# Mutating a nanobody against an ArsR family regulator

The target is an ArsR family transcriptional regulator from Actinoplanes, or possibly one domain of that protein.

Target sequence: MSPEDLDRAVEVLRGMAYQIRLHILVLLRDGEATPAQLCEATAVHPTVVSHHLRNLAHAGLIRRTRRGRHVYYSLPGDATGRLLDEIVSFVAR

Starting nanobody (VHH) sequence: QLQLVESGGGLVQAGGSMRLSCAASRNVLSYEMGWHRQAPGKQRELVAKIFLAITDYADSVKGRFTISRDNTKNTVYLQMNSLKVEDTAVYYCAAYSYLKGKEYWGQGTQVTVSS

Folding the sequences together gives this model.
């Protein structure tokens, strides 16, 4: 593993290291969602959710897609979903 | 859309053990999963629920029943130990989507505890 790969891995982990961000990521395991759906599902103020969505997107942990008037967020691929499955399984031990 | 299929029920003697399984038709990581039961003539009651790694149990089953999940198999389990006649019921698997605000139920599996 190169030093650049290690730096990238640290950036990913730091991007995930918030309770609300992990909650958002877990919700997106079920499929894409709008910010409004994420606010409702987390019961967190829209401004706070918006802040964390920006940080997750910056870290490459979620994908933002515009469709017409709406913005959808999703996991960037199945590997991210599998990582979340493993994190949850690990903490359940 | 989401289908839940229970298995593992049957007849068991009091003091015995039994494990129920609930197979989901897709990944349920983001769902709150649970087991409910309904004895004849009684209302359906929550037995156990799990969201992520957080579990909760009805007082009547604490210490005897354990809910767990295997996210890679889309399966939720209920391990039932020290079974009592009063545990006799139809056991239902349930899933709640926080994202969709929607609840899903299996068809149930009969558990009968004989003395």
């Amino acid at each position: 593993m190169s030093p650049e790969d290690l730096d990238r891995a640290v950036e990913v982990l730091r991007g995930m290291a918030y309770q609300i961000r992990l909650h958002i990521l877990v919700l997106l395991r079920d499929g894409e969602a709008t910010p409004a759906q994420l606010c409702e599902a987390t019961a967190v103020h829209p401004t706070v959710v918006s802040h964390h969505l920006r940080n997750l997107a910056h870290a490459g942990l979620i994908r933002r897609t515009r469709r017409g008037r709406h913005v959808y967020y999703s996991l960037p691929g199945d590997a991210t979903g599998r990582l979340l499955d493993e994190i949850v399984s690990f903490v359940a031990r | 859309q989401l289908q839940l299929v229970e298995s593992g029920g049957g007849l068991v003697q009091a003091g015995g053990s039994m494990r129920l399984s609930c197979a989901a038709s897709r990944n349920v990581l983001s769902y709150e999963m649970g087991w409910h039961r309904q004895a004849p003539g009684k209302q359906r009651e929550l037995v156990a629920k799990i969201f992520l790694a957080i579990t909760d149990y009805a007082d009547s089953v604490k210490g005897r029943f354990t809910i767990s999940r295997d996210n890679t198999k889309n399966t939720v389990y209920l391990q039932m130990n020290s079974l009592k006649v009063e545990d006799t019921a139809v056991y239902y698997c349930a899933a709640y989507s926080y994202l969709k605000g929607k609840e899903y139920w299996g068809q149930g599996t009969q558990v009968t505890v004989s003395s």

The site is mostly helical. It takes in target H23, V26, L27, R29 and D30, the loop from G31 to A33, then Q37, L38 and A41, and a helical stretch from L84 to A92. Numbering is sequential along each chain and follows no antibody scheme. Every structure and binding effect here is computed, and nothing has been measured.

In the starting design, the binder's CDR1 lies across target V26, L27, R29 and D30 and reaches L84, D85 and V88. CDR2 rests against target V26, V91 and A92, while CDR3 meets D30, A33 and Q37. Each mutant is made from the running best and compared with it, beginning with this design.

## Mutant 1: L to F at position 99

Changing L to F at position 99, in CDR3, is predicted to impair binding severely. The leucine rests against target A33 and Q37, but with phenylalanine the nanobody cannot be placed reliably on the target. A rigid ring may fit poorly where the smaller, branched side chain sits. L99 stays.

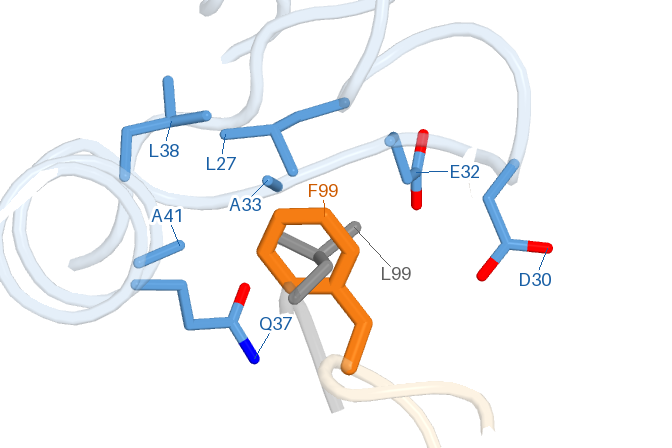
L to F at position 99, with the old side chain in gray, the new one in orange, and target residues including L27, A33 and Q37 in blue. These views use one predicted model apiece and draw its polar contacts as dashes; the discussion ignores those that don't recur across predictions.

## Mutant 2: F to Y at position 51

In CDR2, F to Y at position 51 is predicted to be advantageous. Phenylalanine only grazes target H23, whereas tyrosine forms a hydrogen bond with it. The mutation keeps the ring and adds just a hydroxyl, so the gain probably comes from giving the histidine a polar partner. Y51 joins the running best.

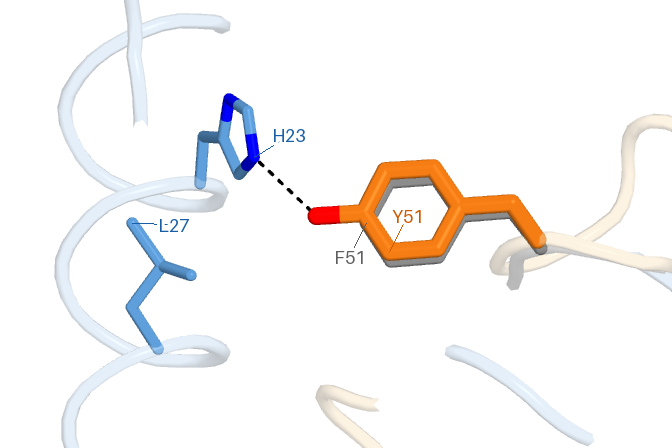
F to Y at position 51, beside target H23 and L27.

## Mutant 3: S to L at position 30

The CDR1 mutation S to L at position 30 is predicted to be highly damaging. Serine sits against target V26 and L27, and the leucine mutant yields no dependable model of the complex. Leucine would suit these hydrophobic neighbours chemically, which suggests that the trouble is a lack of room. S30 is kept.

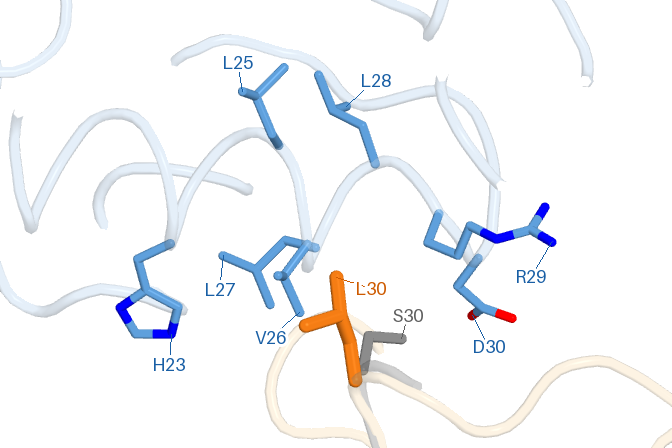
S to L at position 30, overlaid on the earlier design's pose, with target residues including V26, L27 and D30.

## Mutant 4: S to I at position 30

S to I at position 30 is predicted to impair binding greatly. The serine's fit against target V26 and L27 gives way to an uncertain placement of the whole binder. Isoleucine branches right next to the backbone, and its bulk appears no easier to house than leucine's. The running best is unchanged.

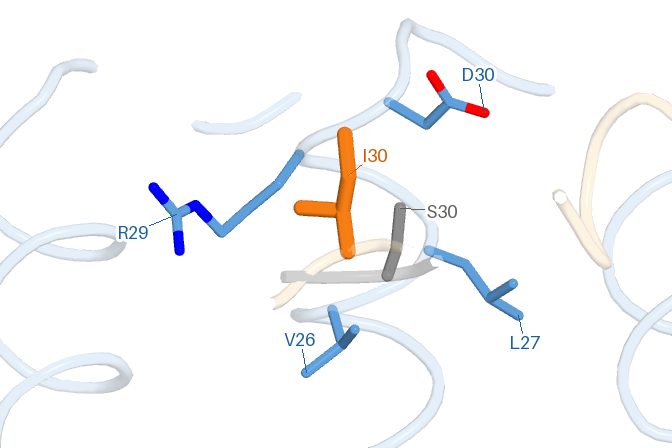
S to I at position 30, near target V26, L27, R29 and D30.

## Mutant 5: Y to R at position 31

Mutating Y to R at position 31, in CDR1, is predicted to be damaging. Tyrosine lies against target D30 and hydrogen-bonds to it. Arginine also lies against D30 and forms a salt bridge, and binder S97 gains a hydrogen bond there, but binder K100 loses its own salt bridge to D30. The new charge seems to displace an existing partner of the aspartate. Y31 stays.

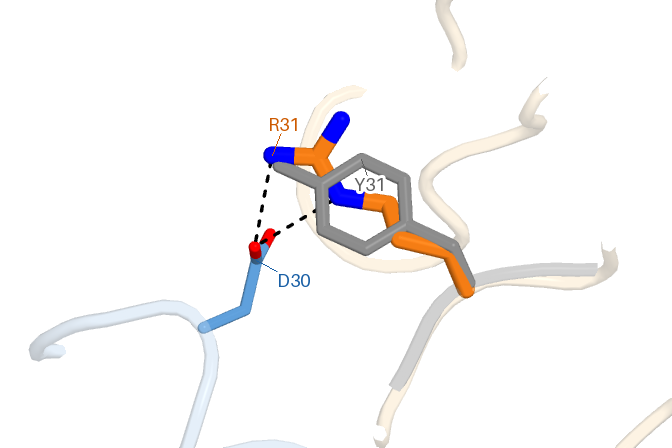
Y to R at position 31, with target D30.

## Mutant 6: S to Y at position 30

With S to Y at position 30, the mutation is predicted to be severely damaging. Serine's contacts with target V26 and L27 have no counterpart to inspect, because the mutant has no trustworthy docked arrangement. Tyrosine retains a hydroxyl, but carries it on a large ring that probably cannot fit here. S30 remains.

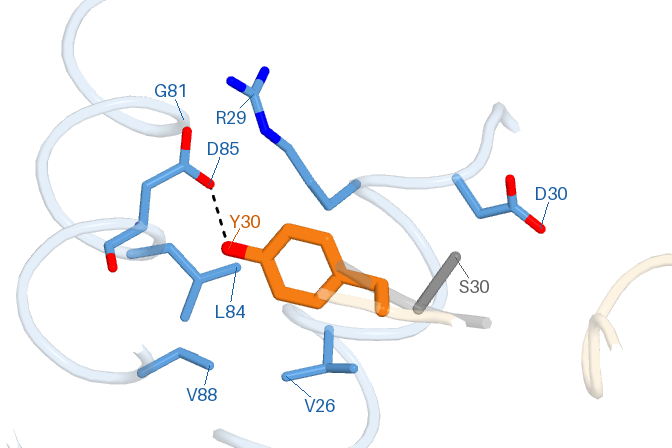
S to Y at position 30, with target residues including V26, R29, L84 and D85.

## Mutant 7: L to F at position 29

L to F at position 29, in CDR1, is predicted to impair binding sharply. Leucine nestles among target V26, R29, L84, D85 and V88, where distant parts of the target chain come together. With phenylalanine, the binding mode becomes unclear. Both side chains are hydrophobic, so this pocket likely selects for size and shape. L29 is retained.

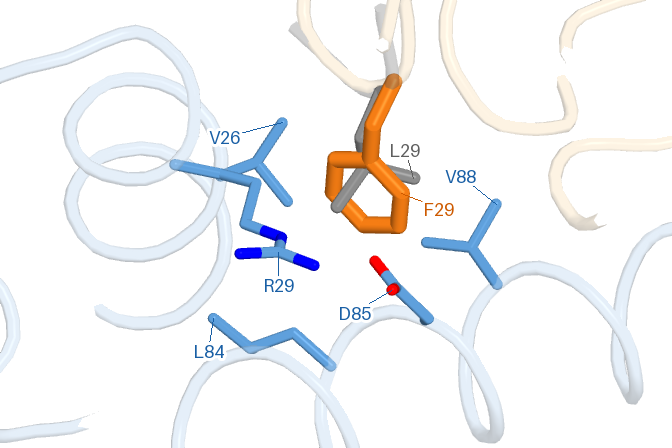
L to F at position 29, among target V26, R29, L84, D85 and V88.

## Mutant 8: Y to F at position 31

The mutation Y to F at position 31 is predicted to be tolerated, with essentially no change in binding. The hydrogen bond to target D30 goes with the hydroxyl, but the ring still leans on that residue. Binder S97 picks up a hydrogen bond to D30, and binder R26 and L99 settle against it. The hydroxyl may be dispensable, or these contacts may compensate. With no clear gain, the running best keeps Y31.

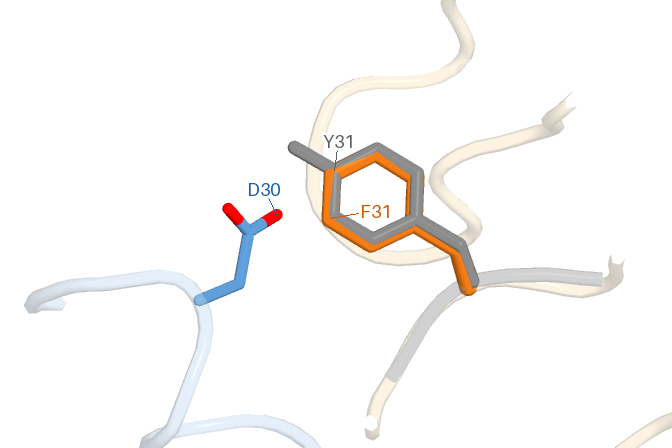
Y to F at position 31, next to target D30.

## Mutant 9: K to R at position 100

In CDR3, K to R at position 100 is predicted to improve binding. Lysine forms a salt bridge with target D30. Arginine preserves it and adds a hydrogen bond to the backbone of target E32. Its broad guanidinium group can donate hydrogen bonds in several directions, which plausibly lets it engage the aspartate and the neighbouring loop together. R100 is carried forward alongside Y51.

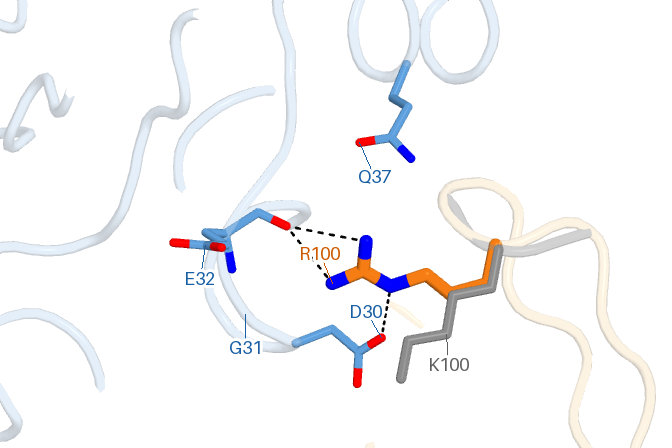
K to R at position 100, with target D30, G31, E32 and Q37.

## Mutant 10: R to Y at position 100

Changing R to Y at position 100 is predicted to be damaging. Tyrosine keeps the hydrogen bond to the target E32 backbone and touches target D30, but cannot form the salt bridge. Binder S97 gains a hydrogen bond to D30, while the binder's framework residue N71 loses one that it makes to target S89 in the running best. The missing charge is the likeliest cost, and R100 stays.

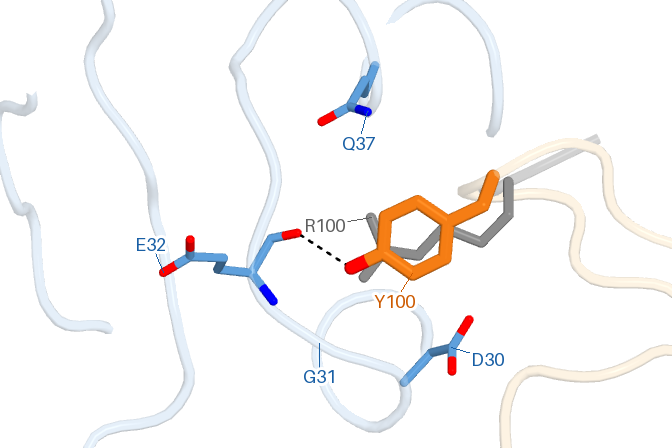
R to Y at position 100, near target D30, G31, E32 and Q37.

## Mutant 11: R to F at position 100

R to F at position 100 is predicted to impair binding severely. Phenylalanine rests on target D30 with neither the salt bridge nor the hydrogen bond to the target E32 backbone, although binder S97 again bonds to D30. The drop is larger than with tyrosine, suggesting that the backbone bond has value of its own. The mutation is dropped.

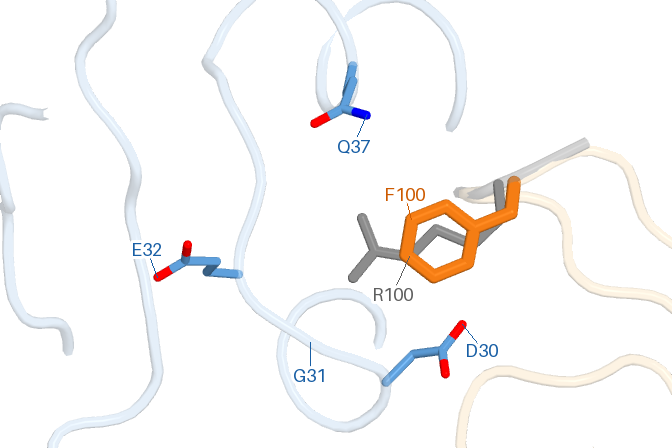
R to F at position 100, beside target D30, G31, E32 and Q37.

## Mutant 12: L to W at position 99

Mutating L to W at position 99 is predicted to be very damaging. In the running best, leucine contacts target L27 as well as A33 and Q37. The tryptophan mutant finds no convincing position on the target. Taken with the phenylalanine result, this points to a space that suits an aliphatic side chain better than a bulky ring. L99 is kept.

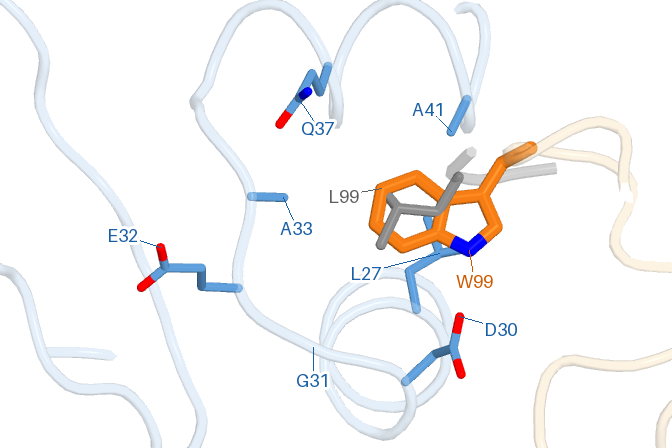
L to W at position 99, with target residues including L27, A33, Q37 and A41.

## Mutant 13: N to H at position 27

In CDR1, N to H at position 27 is predicted to impair binding. Asparagine lies along target R29 and, in the running best, hydrogen-bonds to target D85. Histidine stays against R29 and hydrogen-bonds to it instead. Binder R26 gains a hydrogen bond to the backbone of target D30 and binder S97 also bonds to D30, but binder N71 loses its bond to target S89. The links to the helix bearing D85 and S89 may be worth more than their replacements. N27 stays.

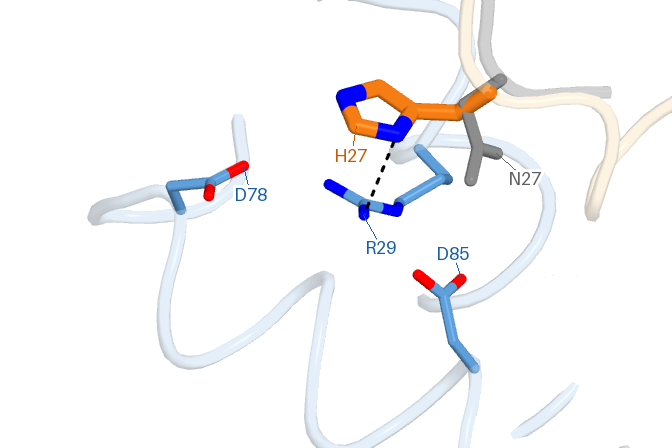
N to H at position 27, with target R29, D78 and D85.

## Mutant 14: S to G at position 30

The mutation S to G at position 30 is predicted to be damaging. Without a side chain, glycine makes only faint contact with target V26 and L27, where serine sits snugly, and it may also loosen CDR1. The penalty is milder than for the large residues, consistent with a tight space that is still best filled. S30 is retained.

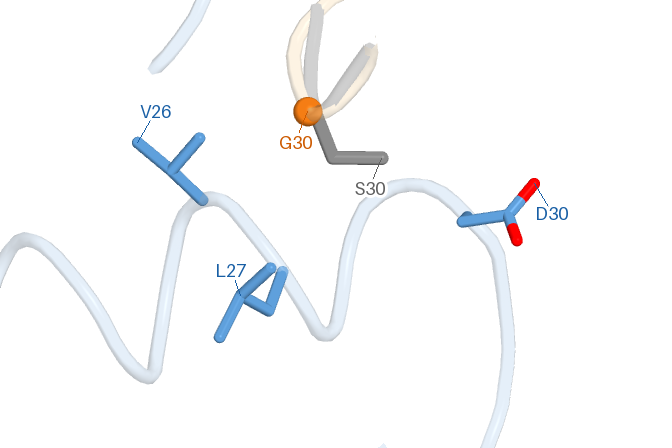
S to G at position 30, near target V26, L27 and D30.

## Mutant 15: R to S at position 100

R to S at position 100 is predicted to be strongly damaging. Arginine reaches target D30 and the E32 backbone, whereas serine makes no lasting contact with the target. The hydrogen bond from binder N71 to target S89 also disappears. Serine is uncharged and presumably too short to span the gap, so the running best keeps R100.

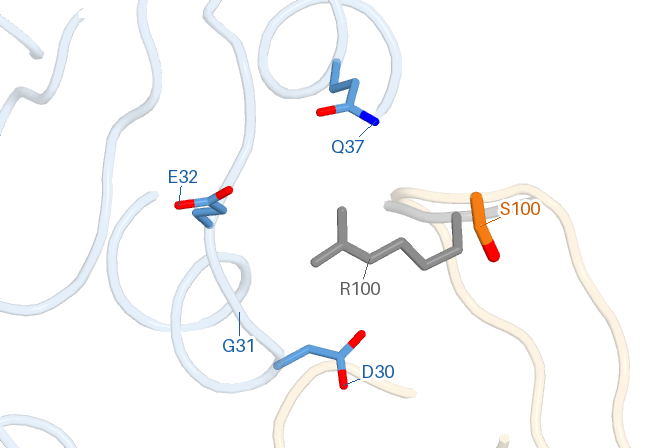
R to S at position 100, with target D30, G31, E32 and Q37.

## Mutant 16: Y to F at position 51

Changing Y to F at position 51 restores the starting residue and is predicted to impair binding. The hydrogen bond to target H23 is lost, leaving a ring that scarcely reaches the histidine. This mirrors mutant 2 and supports the view that the hydroxyl helps whether position 100 holds lysine or arginine. Y51 remains.

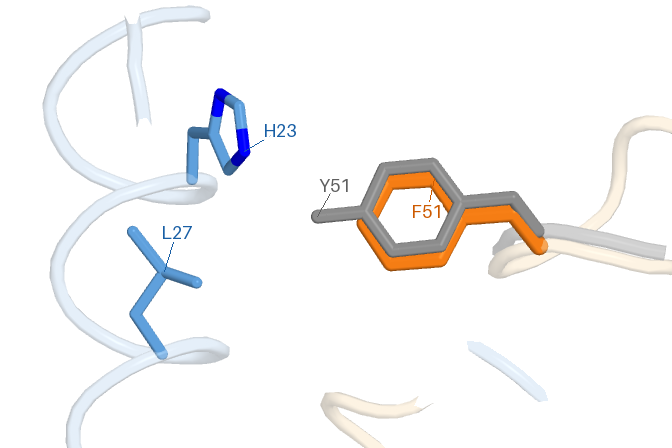
Y to F at position 51, beside target H23 and L27.

## Mutant 17: Y to R at position 31

Y to R at position 31, now made with R100 present, is predicted to be damaging. A salt bridge to target D30 replaces the tyrosine's hydrogen bond and ring contact, and binder S97 gains a hydrogen bond to D30. However, binder R26 and R100 both lose their salt bridges to it. As in mutant 5, the positive side chains appear to compete for the same carboxylate. Y31 is kept.

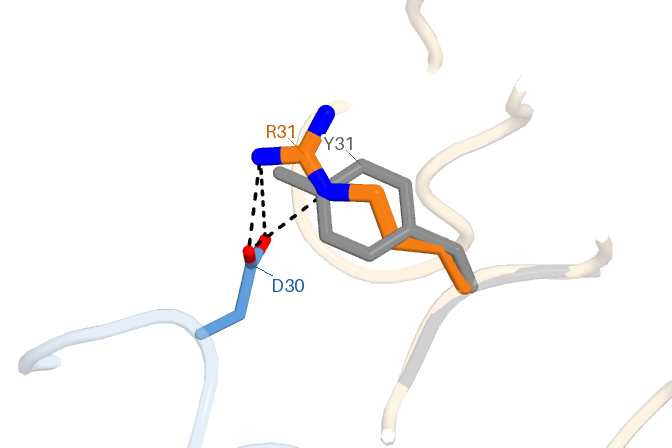
Y to R at position 31, alongside target D30.

## The resulting design

The overall best carries F to Y at position 51 and K to R at position 100. Together these mutations are predicted to improve binding greatly over the start, and the interface is modelled with confidence.

Final sequence: QLQLVESGGGLVQAGGSMRLSCAASRNVLSYEMGWHRQAPGKQRELVAKIYLAITDYADSVKGRFTISRDNTKNTVYLQMNSLKVEDTAVYYCAAYSYLRGKEYWGQGTQVTVSS

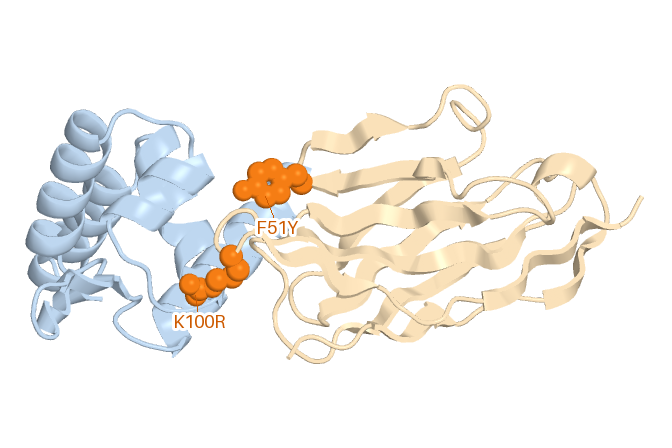
The whole final complex, with the target in pale blue, the binder in pale orange, and the changed side chains Y51 and R100 as orange spheres.

## What this target wants from a binder

The predictions favor a binder that surrounds target D30 with well-placed partners: salt bridges from binder R26 and R100, and an aromatic ring at position 31, where tyrosine and phenylalanine do about equally well. Arginine is the best residue tried at position 100, probably because it combines charge with a reach to the target E32 backbone. Elsewhere, the models favor hydrogen bonds from binder Y51 to target H23 and from binder N27 to target D85.

The packing positions appear to need a close match in size. Leucine is favored at binder position 29, among target V26, L84 and V88, and at position 99, against target L27, A33 and Q37. Position 30 does best with a small serine against target V26 and L27. The modelled interface also has binder L52 on target V26, A53 on V91 and A92, N71 on D85 and S89, and Y98 on A41, though these binder residues, like R26, are untested by mutation.

The predictions argue most strongly against aromatic rings at positions 29 and 99, bulky side chains at position 30, and residues at position 100 that give up both the salt bridge and the backbone bond. They also disfavor glycine at 30, histidine at 27, phenylalanine at 51, tyrosine at 100, and an arginine at 31 that seems to crowd out the other partners of target D30. What they reward is a conservative change that keeps the existing fit and adds a hydrogen bond to a nearby target group.